# Side-chain changes in a nanobody designed against a C40 family peptidase

The target was a C40 family peptidase from Alcaligenaceae.

Target sequence: MVTRQQLVDEARTWLDVPWRHLGRNRAGIDCVGLGVEVLKSLDLPWHDVPSYSSTPHAGLIAHIKQVCDPIKITDIQPGDVLVFRTAHYPFHVGMVSEKYGKLHVIHATAARRKVVEEPFAHELVGNVTHAFRIRGIE

Starting nanobody, numbered sequentially along the chain: EVQLVESGGGLVQAGGSLRLSCAASGSILSENDNRWYRQAPGKQRELVASIRPVGTPYYVDSVKGRFTISRDNAENTLYLQMNSLKPEDTAVYYCWDHDSLGKNTRYWGQGTQVTVSS

A model of the two together, with the target as the first chain:
């Protein structure tokens, strides 16, 4: 059974990969692509969206629910998935990690033009809308 | 056709060192993501280390400071230098190659056994 640490370790292999809209490889990846490629690499069930619709909140949440169960934001642990509202996309997603005893988020972000791991603080905390747990772990 | 052939495994006492090699044909490792995985009996296959065309290598916590992943681009060969080996490192070690820019296909080697005795 895949563990939370294996999820975080897999996501961390993507650090510094450039951000690219609809990207799905090491030349470029976006926030959805990172989640899909992590699941693929760990041989977990995955579901990809070939393009993002004009109502991406509903579509993205439905897509995530294909492979994840909703959880309370207060119950997040490393390996869980967070959904954020951003100015450029209706949804943005990242994976929870822990670093220096504090929660962080691993995500591909256009603002930083690459995959980063940054503290779960400030704007990220204020913009979280949903939390999910990947099925088939632990 | 991509082929990955691991070598360098064996029996070693705790505290010892081994260097694993993975010779590749049909793929150019320097253009791809390469990893070492390992699988102990009765356990799931787990990531050990990862190296990409750019950026620093990634290591899981259990091997940091003891293992070094590297690549010889001229010989098209991936390496894993394993120092300060522990009985917990006993596993079959697998080479892994991912051509994410091309066919987006993942290739596995046959594995090489590493056994660390106390």
């Amino acid at each position: 059974m895949v563990t939370r640490q294996q999820l975080v370790d897999e996501a961390r292999t993507w650090l510094d990969v450039p951000w690219r809209h609809l990207g799905r490889n090491r030349a470029g990846i976006d926030c959805v692509g990172l989640g899909v490629e992590v699941l693929k690499s760990l041989d977990l069930p995955w579901h990809d969206v070939p393009s993002y619709s004009s109502t991406p909140h509903a579509g993205l949440i439905a897509h995530i629910k294909q492979v994840c169960d909703p959880i309370k934001i207060t119950d997040i642990q490393p390996g869980d998935v967070l959904v954020f509202r951003t100015a450029h996309y209706p949804f943005h997603v990242g994976m929870v990690s822990e670093k220096y005893g504090k929660l962080h988020v691993i995500h591909a972000t256009a603002a930083r033009r690459k995959v980063v791991e940054e503290p779960f603080a400030h704007e990220l905390v204020g913009n979280v809308t949903h939390a999910f747990r990947i099925r088939g772990i632990e | 056709e991509v082929q990955l052939v691991e070598s360098g495994g064996g029996l070693v006492q705790a505290g010892g060192s081994l260097r694993l090699s993975c010779a590749a044909s049909g793929s150019i490792l320097s253009e791809n993501d390469n990893r070492w995985y390992r699988q102990a009996p009765g356990k799931q296959r787990e990531l050990v280390a990862s190296i990409r065309p750019v950026g620093t290598p990634y290591y899981v916590d259990s091997v940091k400071g003891r293992f070094t992943i590297s690549r010889d681009n001229a010989e098209n060969t991936l390496y894993l230098q394993m120092n300060s080996l522990k009985p917990e490192d006993t596993a079959v070690y697998y080479c892994w190659d991912h051509d994410s820019l091309g066919k987006n296909t993942r290739y596995w080697g046959q594995g090489t056994q590493v056994t660390v005795s106390s």

Nothing was measured in the laboratory; all structures and effects on binding were computed predictions.

## Trial 1: R52Y+Y58Q

With R52Y+Y58Q, predicted binding worsened relative to the starting nanobody, which served as the template. Both changes lay in CDR2, where a positive arginine became an aromatic tyrosine and a tyrosine became a smaller, polar glutamine. Neither design could be placed reliably on the target, so contacts could not explain the result. The pair was dropped.

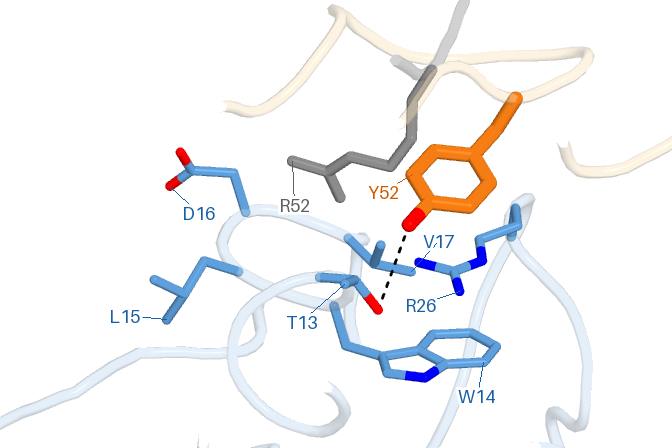
R52Y is shown with the old side chain in gray, the new one in orange, and target residues Thr13 to Val17 and Arg26 in blue. Throughout, dashed lines are the polar contacts of just the one model drawn; the description keeps to bonds found in a majority of the models.

## Trial 2: R35N+S50H

The computed effect of R35N+S50H on affinity was detrimental. A short, neutral amide replaced the long, charged Arg35 in CDR1, and an imidazole ring replaced the hydroxyl of Ser50 in CDR2. The binding geometry was uncertain before and after, and neither change could be blamed individually. The template was kept.

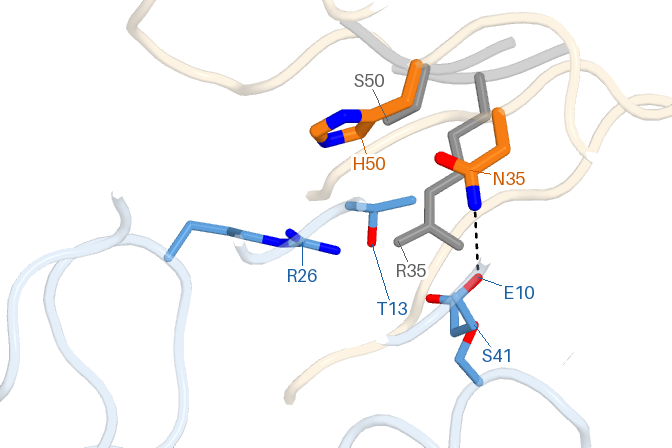
R35N+S50H is shown with target Glu10, Thr13, Arg26 and Ser41.

## Trial 3: S100K

Predicted binding by the S100K variant trailed that of the template. The change put a long, positively charged side chain in place of a small, neutral one in CDR3. Without a dependable pose for either design, the loss could not be traced to any target residue. Ser100 was retained.

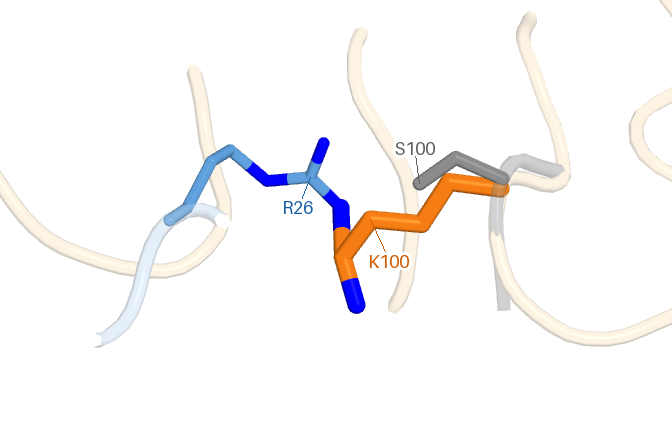
S100K is shown with target Arg26, the old binder being superimposed on the new pose.

## Trial 4: D33Y+R52M

For D33Y+R52M, modelled binding worsened. The pair removed a negative charge from CDR1 and a positive charge from CDR2, substituting more hydrophobic side chains at both sites. The nanobody's placement remained unresolved and offered no structural explanation. Neither change was carried forward.

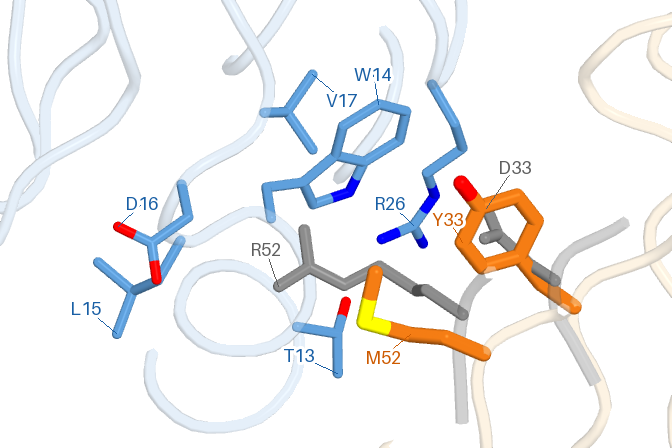
D33Y+R52M is shown with target residues Thr13 to Val17 and Arg26.

## Trial 5: Y58Q

The expected effect of Y58Q alone on affinity was detrimental, and the template stood. Glutamine preserved hydrogen-bonding capacity at this CDR2 position but gave up the aromatic ring. The result suggested that the shape or reach of tyrosine was useful, although no trustworthy contacts were available to support that inference.

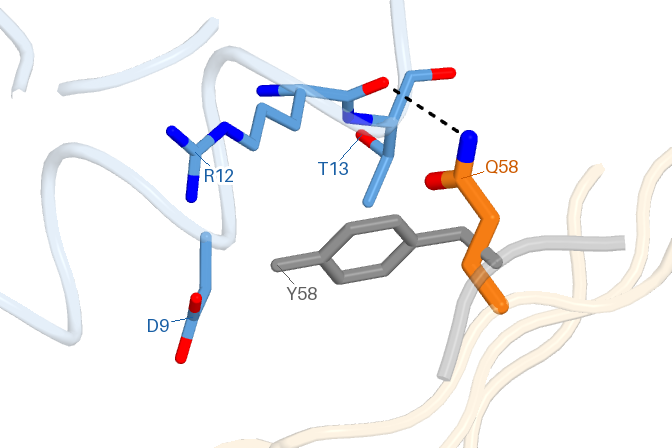
Y58Q is shown with target Asp9, Arg12 and Thr13.

## Trial 6: R35T+L101V

Computed binding by the R35T+L101V variant fell short of the template's. Both changes introduced shorter, beta-branched side chains, removing a charge in CDR1 and trimming hydrophobic surface in CDR3. As in trial 2, loss of the nanobody's Arg35 accompanied a decline, but the second change and the uncertain pose left the cause open. The pair was discarded.

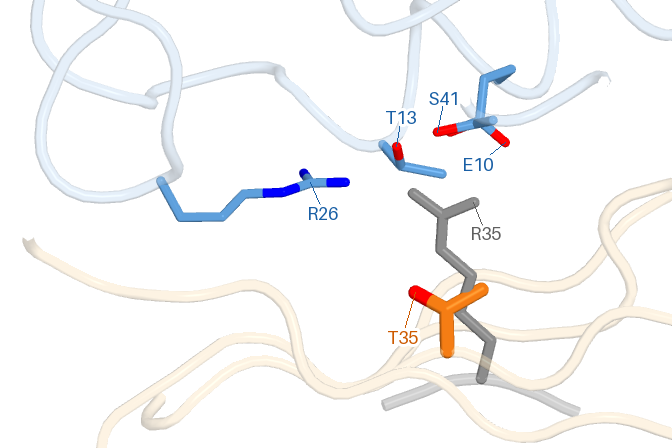
R35T is shown with target Glu10, Thr13, Arg26 and Ser41.

## Trial 7: Y58F+H98R

With Y58F+H98R, binding was predicted to worsen. Position 58 in CDR2 kept its ring but lost its hydroxyl, while His98 in CDR3 became a longer, positively charged arginine. No reliable interface emerged from which to separate their effects, and the starting nanobody remained the template.

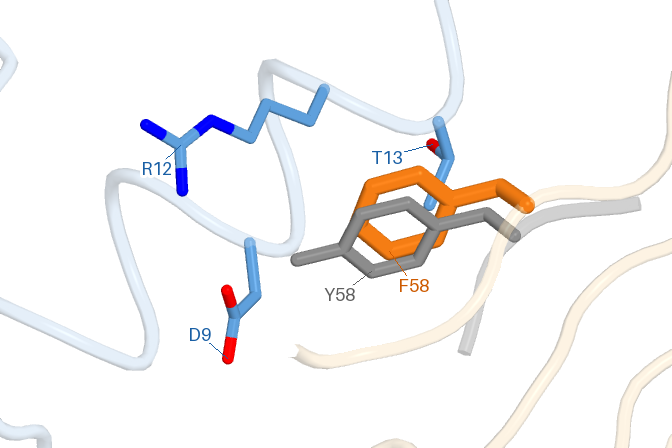
Y58F is shown with target Asp9, Arg12 and Thr13.

## Trial 8: E31I

The modelled effect of E31I on affinity was unfavorable. A branched hydrocarbon replaced an acidic, readily hydrated side chain in CDR1. Neither complex was defined well enough to show why this mattered, and the change was not kept.

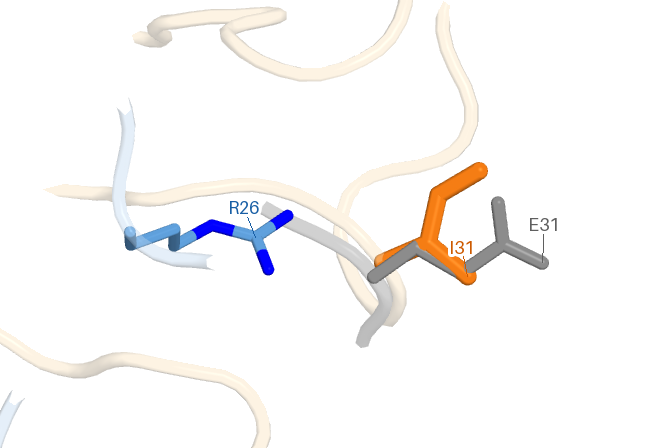
E31I is shown with target Arg26.

## Trial 9: R106K

Predicted binding by the R106K variant surpassed that of the template. The change preserved a positive charge in CDR3 while exchanging a broad guanidinium group for a compact amine. The nanobody now adopted a credible pose, in which Lys106 only grazed target Lys40 and the helical Ser41. Such slight contact did not account for the gain, which may have arisen indirectly through the conformation of CDR3. This variant became the template.

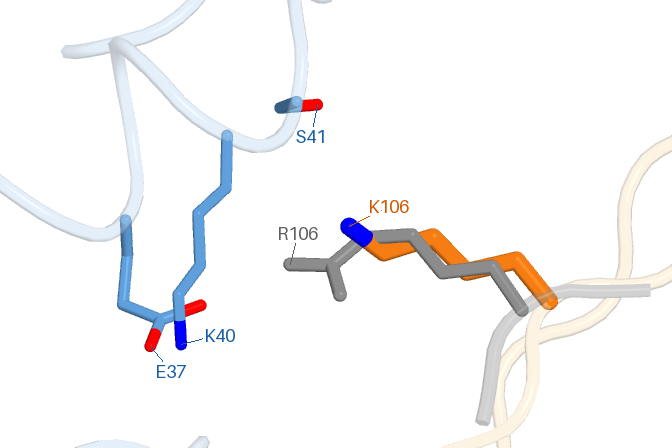
R106K is shown with target Glu37, Lys40 and Ser41.

## Trial 10: E31G+S100K

With E31G+S100K, computed binding worsened sharply. In the new template, Glu31 of CDR1 made no persistent contact with the target, whereas Ser100 of CDR3 brushed the target loop residues Asn25 and Arg26. The variant lost its well-defined pose. Proximity to the target made position 100 the likelier cause, but this pair alone could not establish that. Both changes were dropped.

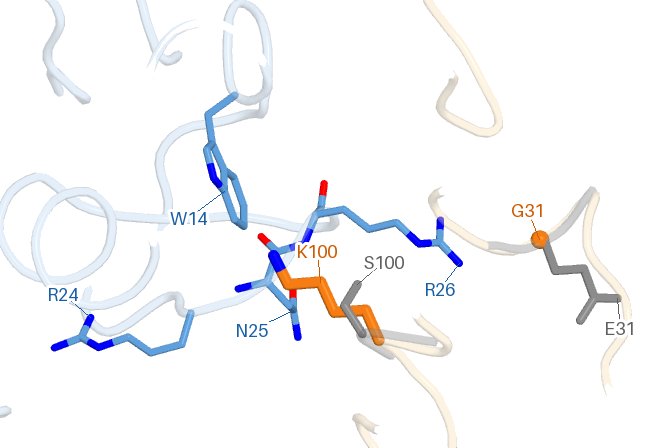
E31G+S100K is shown with target Trp14, Arg24, Asn25 and Arg26, the variant being superimposed on the earlier design's pose.

## Trial 11: S100K

The predicted effect of S100K on affinity, now in the R106K background, was strongly detrimental. The light contact of Ser100 with target Asn25 and Arg26 gave way to an uncertain placement of the whole nanobody. Lysine here was therefore sufficient for a large loss. Repulsion from target Arg26 was a plausible reason, consistent with trials 3 and 10, though it could only be inferred from the template, which was kept.

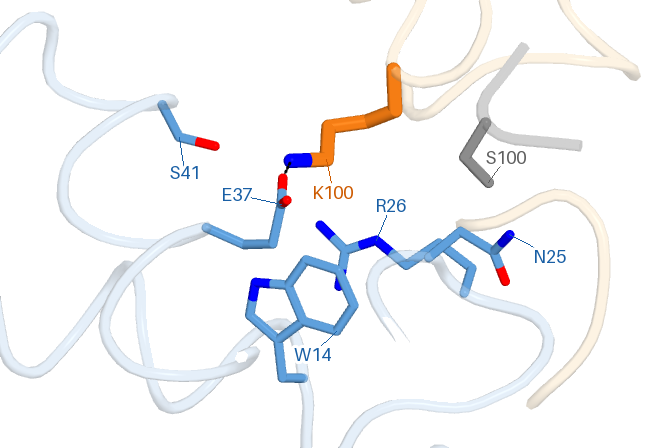
S100K is shown with target Trp14, Asn25, Arg26, Glu37 and Ser41.

## Trial 12: S50F

Modelled binding by the S50F variant fell far behind that of the template. Ser50 in CDR2 had lain just within reach of Thr13 on a target helix, and with phenylalanine no dependable pose remained. The ring was probably too large for the space against the helix. The decline with histidine in trial 2 agreed with this reading, although that change had not been tested alone. Ser50 was retained.

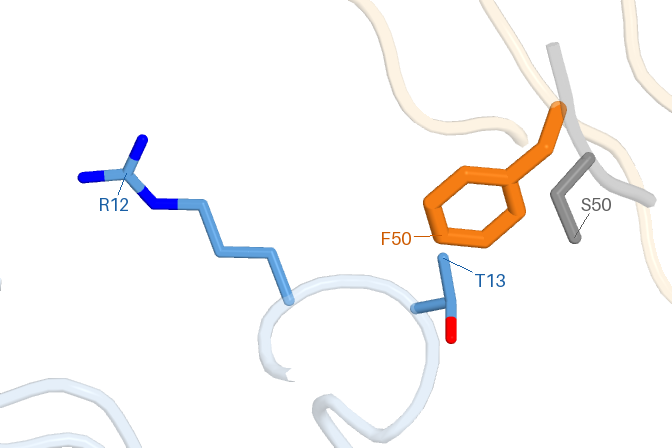
S50F is shown with target Arg12 and Thr13.

## Trial 13: P53S+S100K

For P53S+S100K, predicted binding worsened greatly. Pro53 in CDR2 had no lasting target contact in the template, and Ser100 lay at the edge of target Asn25 and Arg26. The variant could not be positioned with confidence. Because S100K had produced a large loss by itself, the trial revealed little about P53S. The template was unchanged.

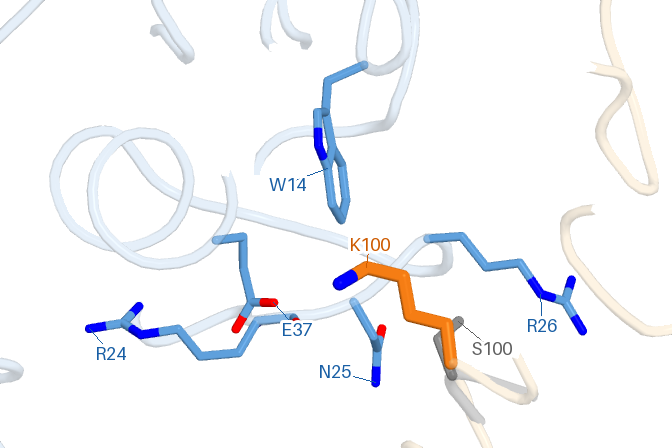
S100K is shown with target Trp14, Arg24, Asn25, Arg26 and Glu37, the variant being overlaid on the earlier design's pose.

## Trial 14: E31G

The computed effect of E31G alone on affinity was detrimental. The nanobody's Glu31 had no stable partner on the target, yet the pose became uncertain when its side chain was removed. Contacts did not explain this result, which might have reflected altered charge or flexibility in CDR1 of this template. The variant was set aside.

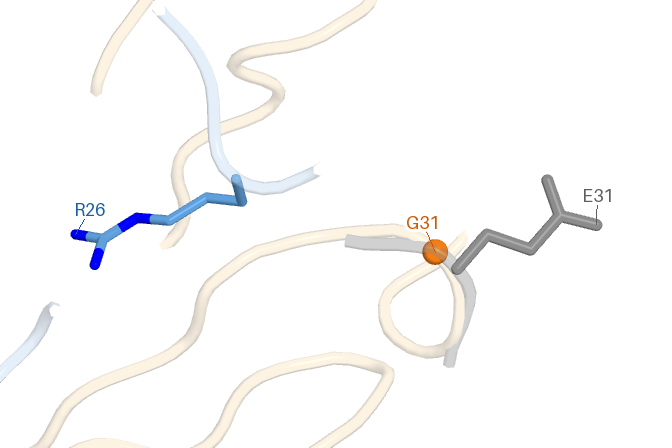
E31G is shown with target Arg26.

## Trial 15: E31I+L101I

Expected binding by the E31I+L101I variant trailed that of the template. Leu101 in CDR3 had rested against target Ala27, while Glu31 had no consistent contact. The variant had no reliable pose. Isoleucine branches closer to the backbone than leucine and might have fitted less well against Ala27, but E31I had already been unfavorable alone in trial 8. Neither change was adopted.

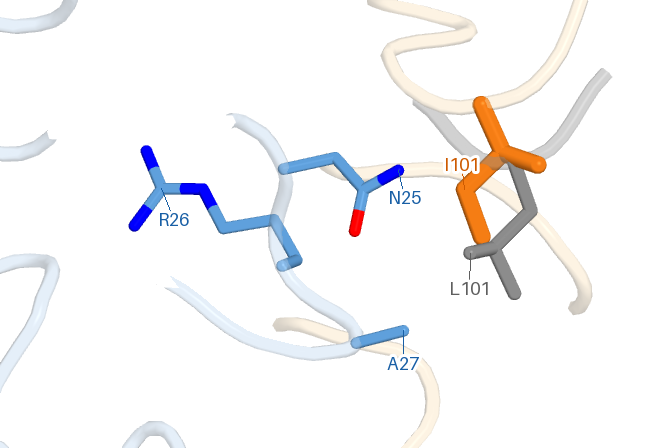
L101I is shown with target Asn25, Arg26 and Ala27.

## Trial 16: R52N+S100H

With R52N+S100H, predicted binding improved greatly. In CDR2, Arg52 had hydrogen-bonded to the backbone of target Leu15, and the shorter Asn52 bonded to the backbone of both Thr13 and Leu15. In CDR3, where serine had only skimmed target Asn25 and Arg26, His100 lay against both and hydrogen-bonded to the Arg26 backbone. Histidine, being mostly neutral, could plausibly fill this space without the repulsion suspected for lysine.

The rest of CDR2 also engaged more closely. Ser50 settled against target Thr13, Val54 met target Asp16, and Thr56 formed a hydrogen bond to that aspartate. Meanwhile, framework residues Gln44 and Arg45 lost their contacts with target Met1 and Gln6, respectively. The gain could not be divided between the two changes, and both entered the template.

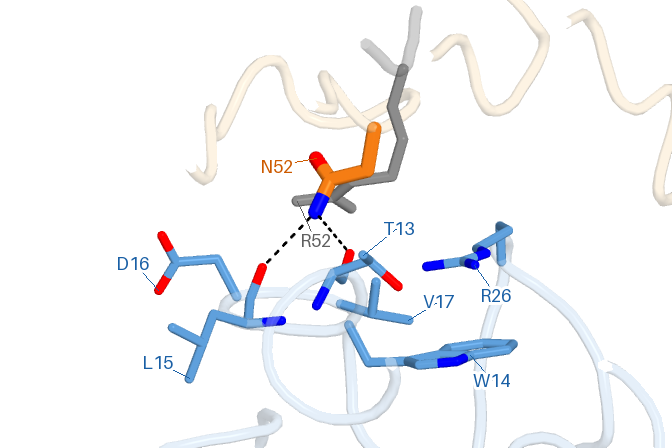
R52N is shown with target residues Thr13 to Val17 and Arg26.

## Trial 17: E31G+P53S

The modelled effect of E31G+P53S on affinity was beneficial. In this template, Pro53 of CDR2 lay against target Arg26. Ser53 preserved that contact and added a hydrogen bond to the Arg26 backbone; unlike proline, serine has both a hydroxyl and a backbone NH to offer. The nanobody's His100 gained contact with target Ala27, while His100 and Leu101 both lost contact with target Asn25.

Position 31 made no steady target contact as either glutamate or glycine. The new hydrogen bond was thus a plausible source of the gain, but neither change was tested alone on this template. Both were carried forward.

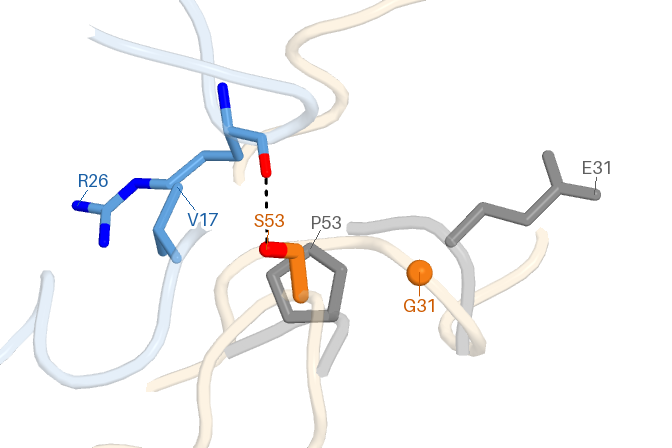
E31G+P53S is shown with target Val17 and Arg26.

## Trial 18: D33N+Y58F

Predicted binding by the D33N+Y58F variant was weaker than that of the template. Asp33 in CDR1 had formed a salt bridge with target Arg26, whereas the neutral Asn33 held no steady contact. In CDR2, Phe58 still lay against target Asp9 and Arg12 and also reached Thr13, but it lacked the hydrogen bond that Tyr58 had made to Asp9.

Elsewhere, the nanobody's Asp99 took up a salt bridge with target Arg26, and His100 exchanged contact with target Ala27 for Trp14 and Asn25. The nanobody's Arg35 lost its close fit against target Thr13, along with its proximity to the like-charged Arg26. These rearrangements apparently did not compensate for the lost polar interactions, although the cost of each change was not isolated. The template was kept.

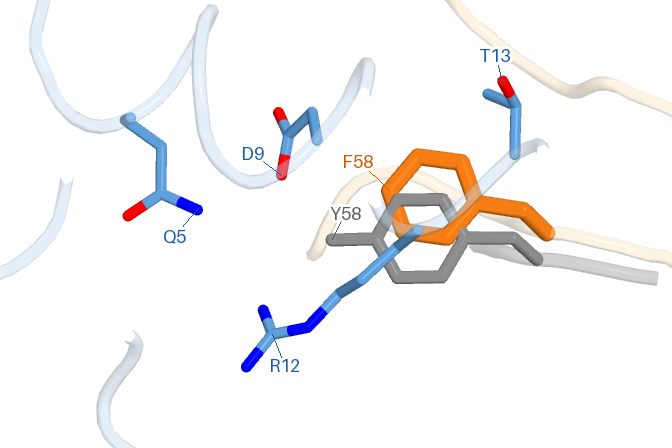
Y58F is shown with target Gln5, Asp9, Arg12 and Thr13.

## Final design

The best design was that of trial 17, which carried E31G+R52N+P53S+S100H+R106K. Its predicted binding was far better than that of the starting nanobody, and its interface was modelled with confidence.

Final sequence: EVQLVESGGGLVQAGGSLRLSCAASGSILSGNDNRWYRQAPGKQRELVASINSVGTPYYVDSVKGRFTISRDNAENTLYLQMNSLKPEDTAVYYCWDHDHLGKNTKYWGQGTQVTVSS

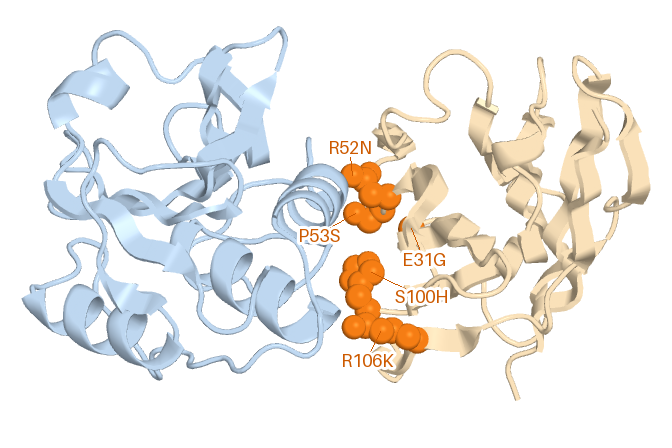
The whole final complex is shown with the target in pale blue, the binder in pale orange, and side chains that differ from the start as orange spheres.

## What the predictions favored against this target

The predictions favored a largely polar binding surface spanning the target helix from Asp9 to Trp14, the adjoining Leu15 and Asp16, and the loop around Arg26. Along the helix, the nanobody's Arg35 formed a salt bridge with Glu10 and a hydrogen bond to Thr13. Its Tyr58 supplied a ring against Asp9 and Arg12 and a hydrogen bond to Asp9, while the small Ser50 fitted against Thr13. Further along CDR2, the short amide Asn52 bonded to the target backbone at Thr13 and Leu15, and the compact Val54 and hydrogen-bonding Thr56 met target Asp16.

Target Arg26 was best served by an acidic residue at nanobody position 33 and by uncharged partners for its backbone, serine at 53 and histidine at 100. Lysine was preferred to arginine at nanobody position 106, although it lay outside the main interface. Glycine at 31 was unfavorable alone and was accepted only alongside P53S on a later template, so it was not a general preference.

The clearest features to avoid in the binder were lysine at 100, beside target Arg26, and a bulky ring at 50, against the helix. Every variant that replaced Asp33, Arg35 or Tyr58 was also predicted to bind less well, though only Y58Q was tested alone. On that evidence, the predictions favored keeping an acid at 33, a long basic side chain at 35 and a hydroxyl-bearing ring at 58.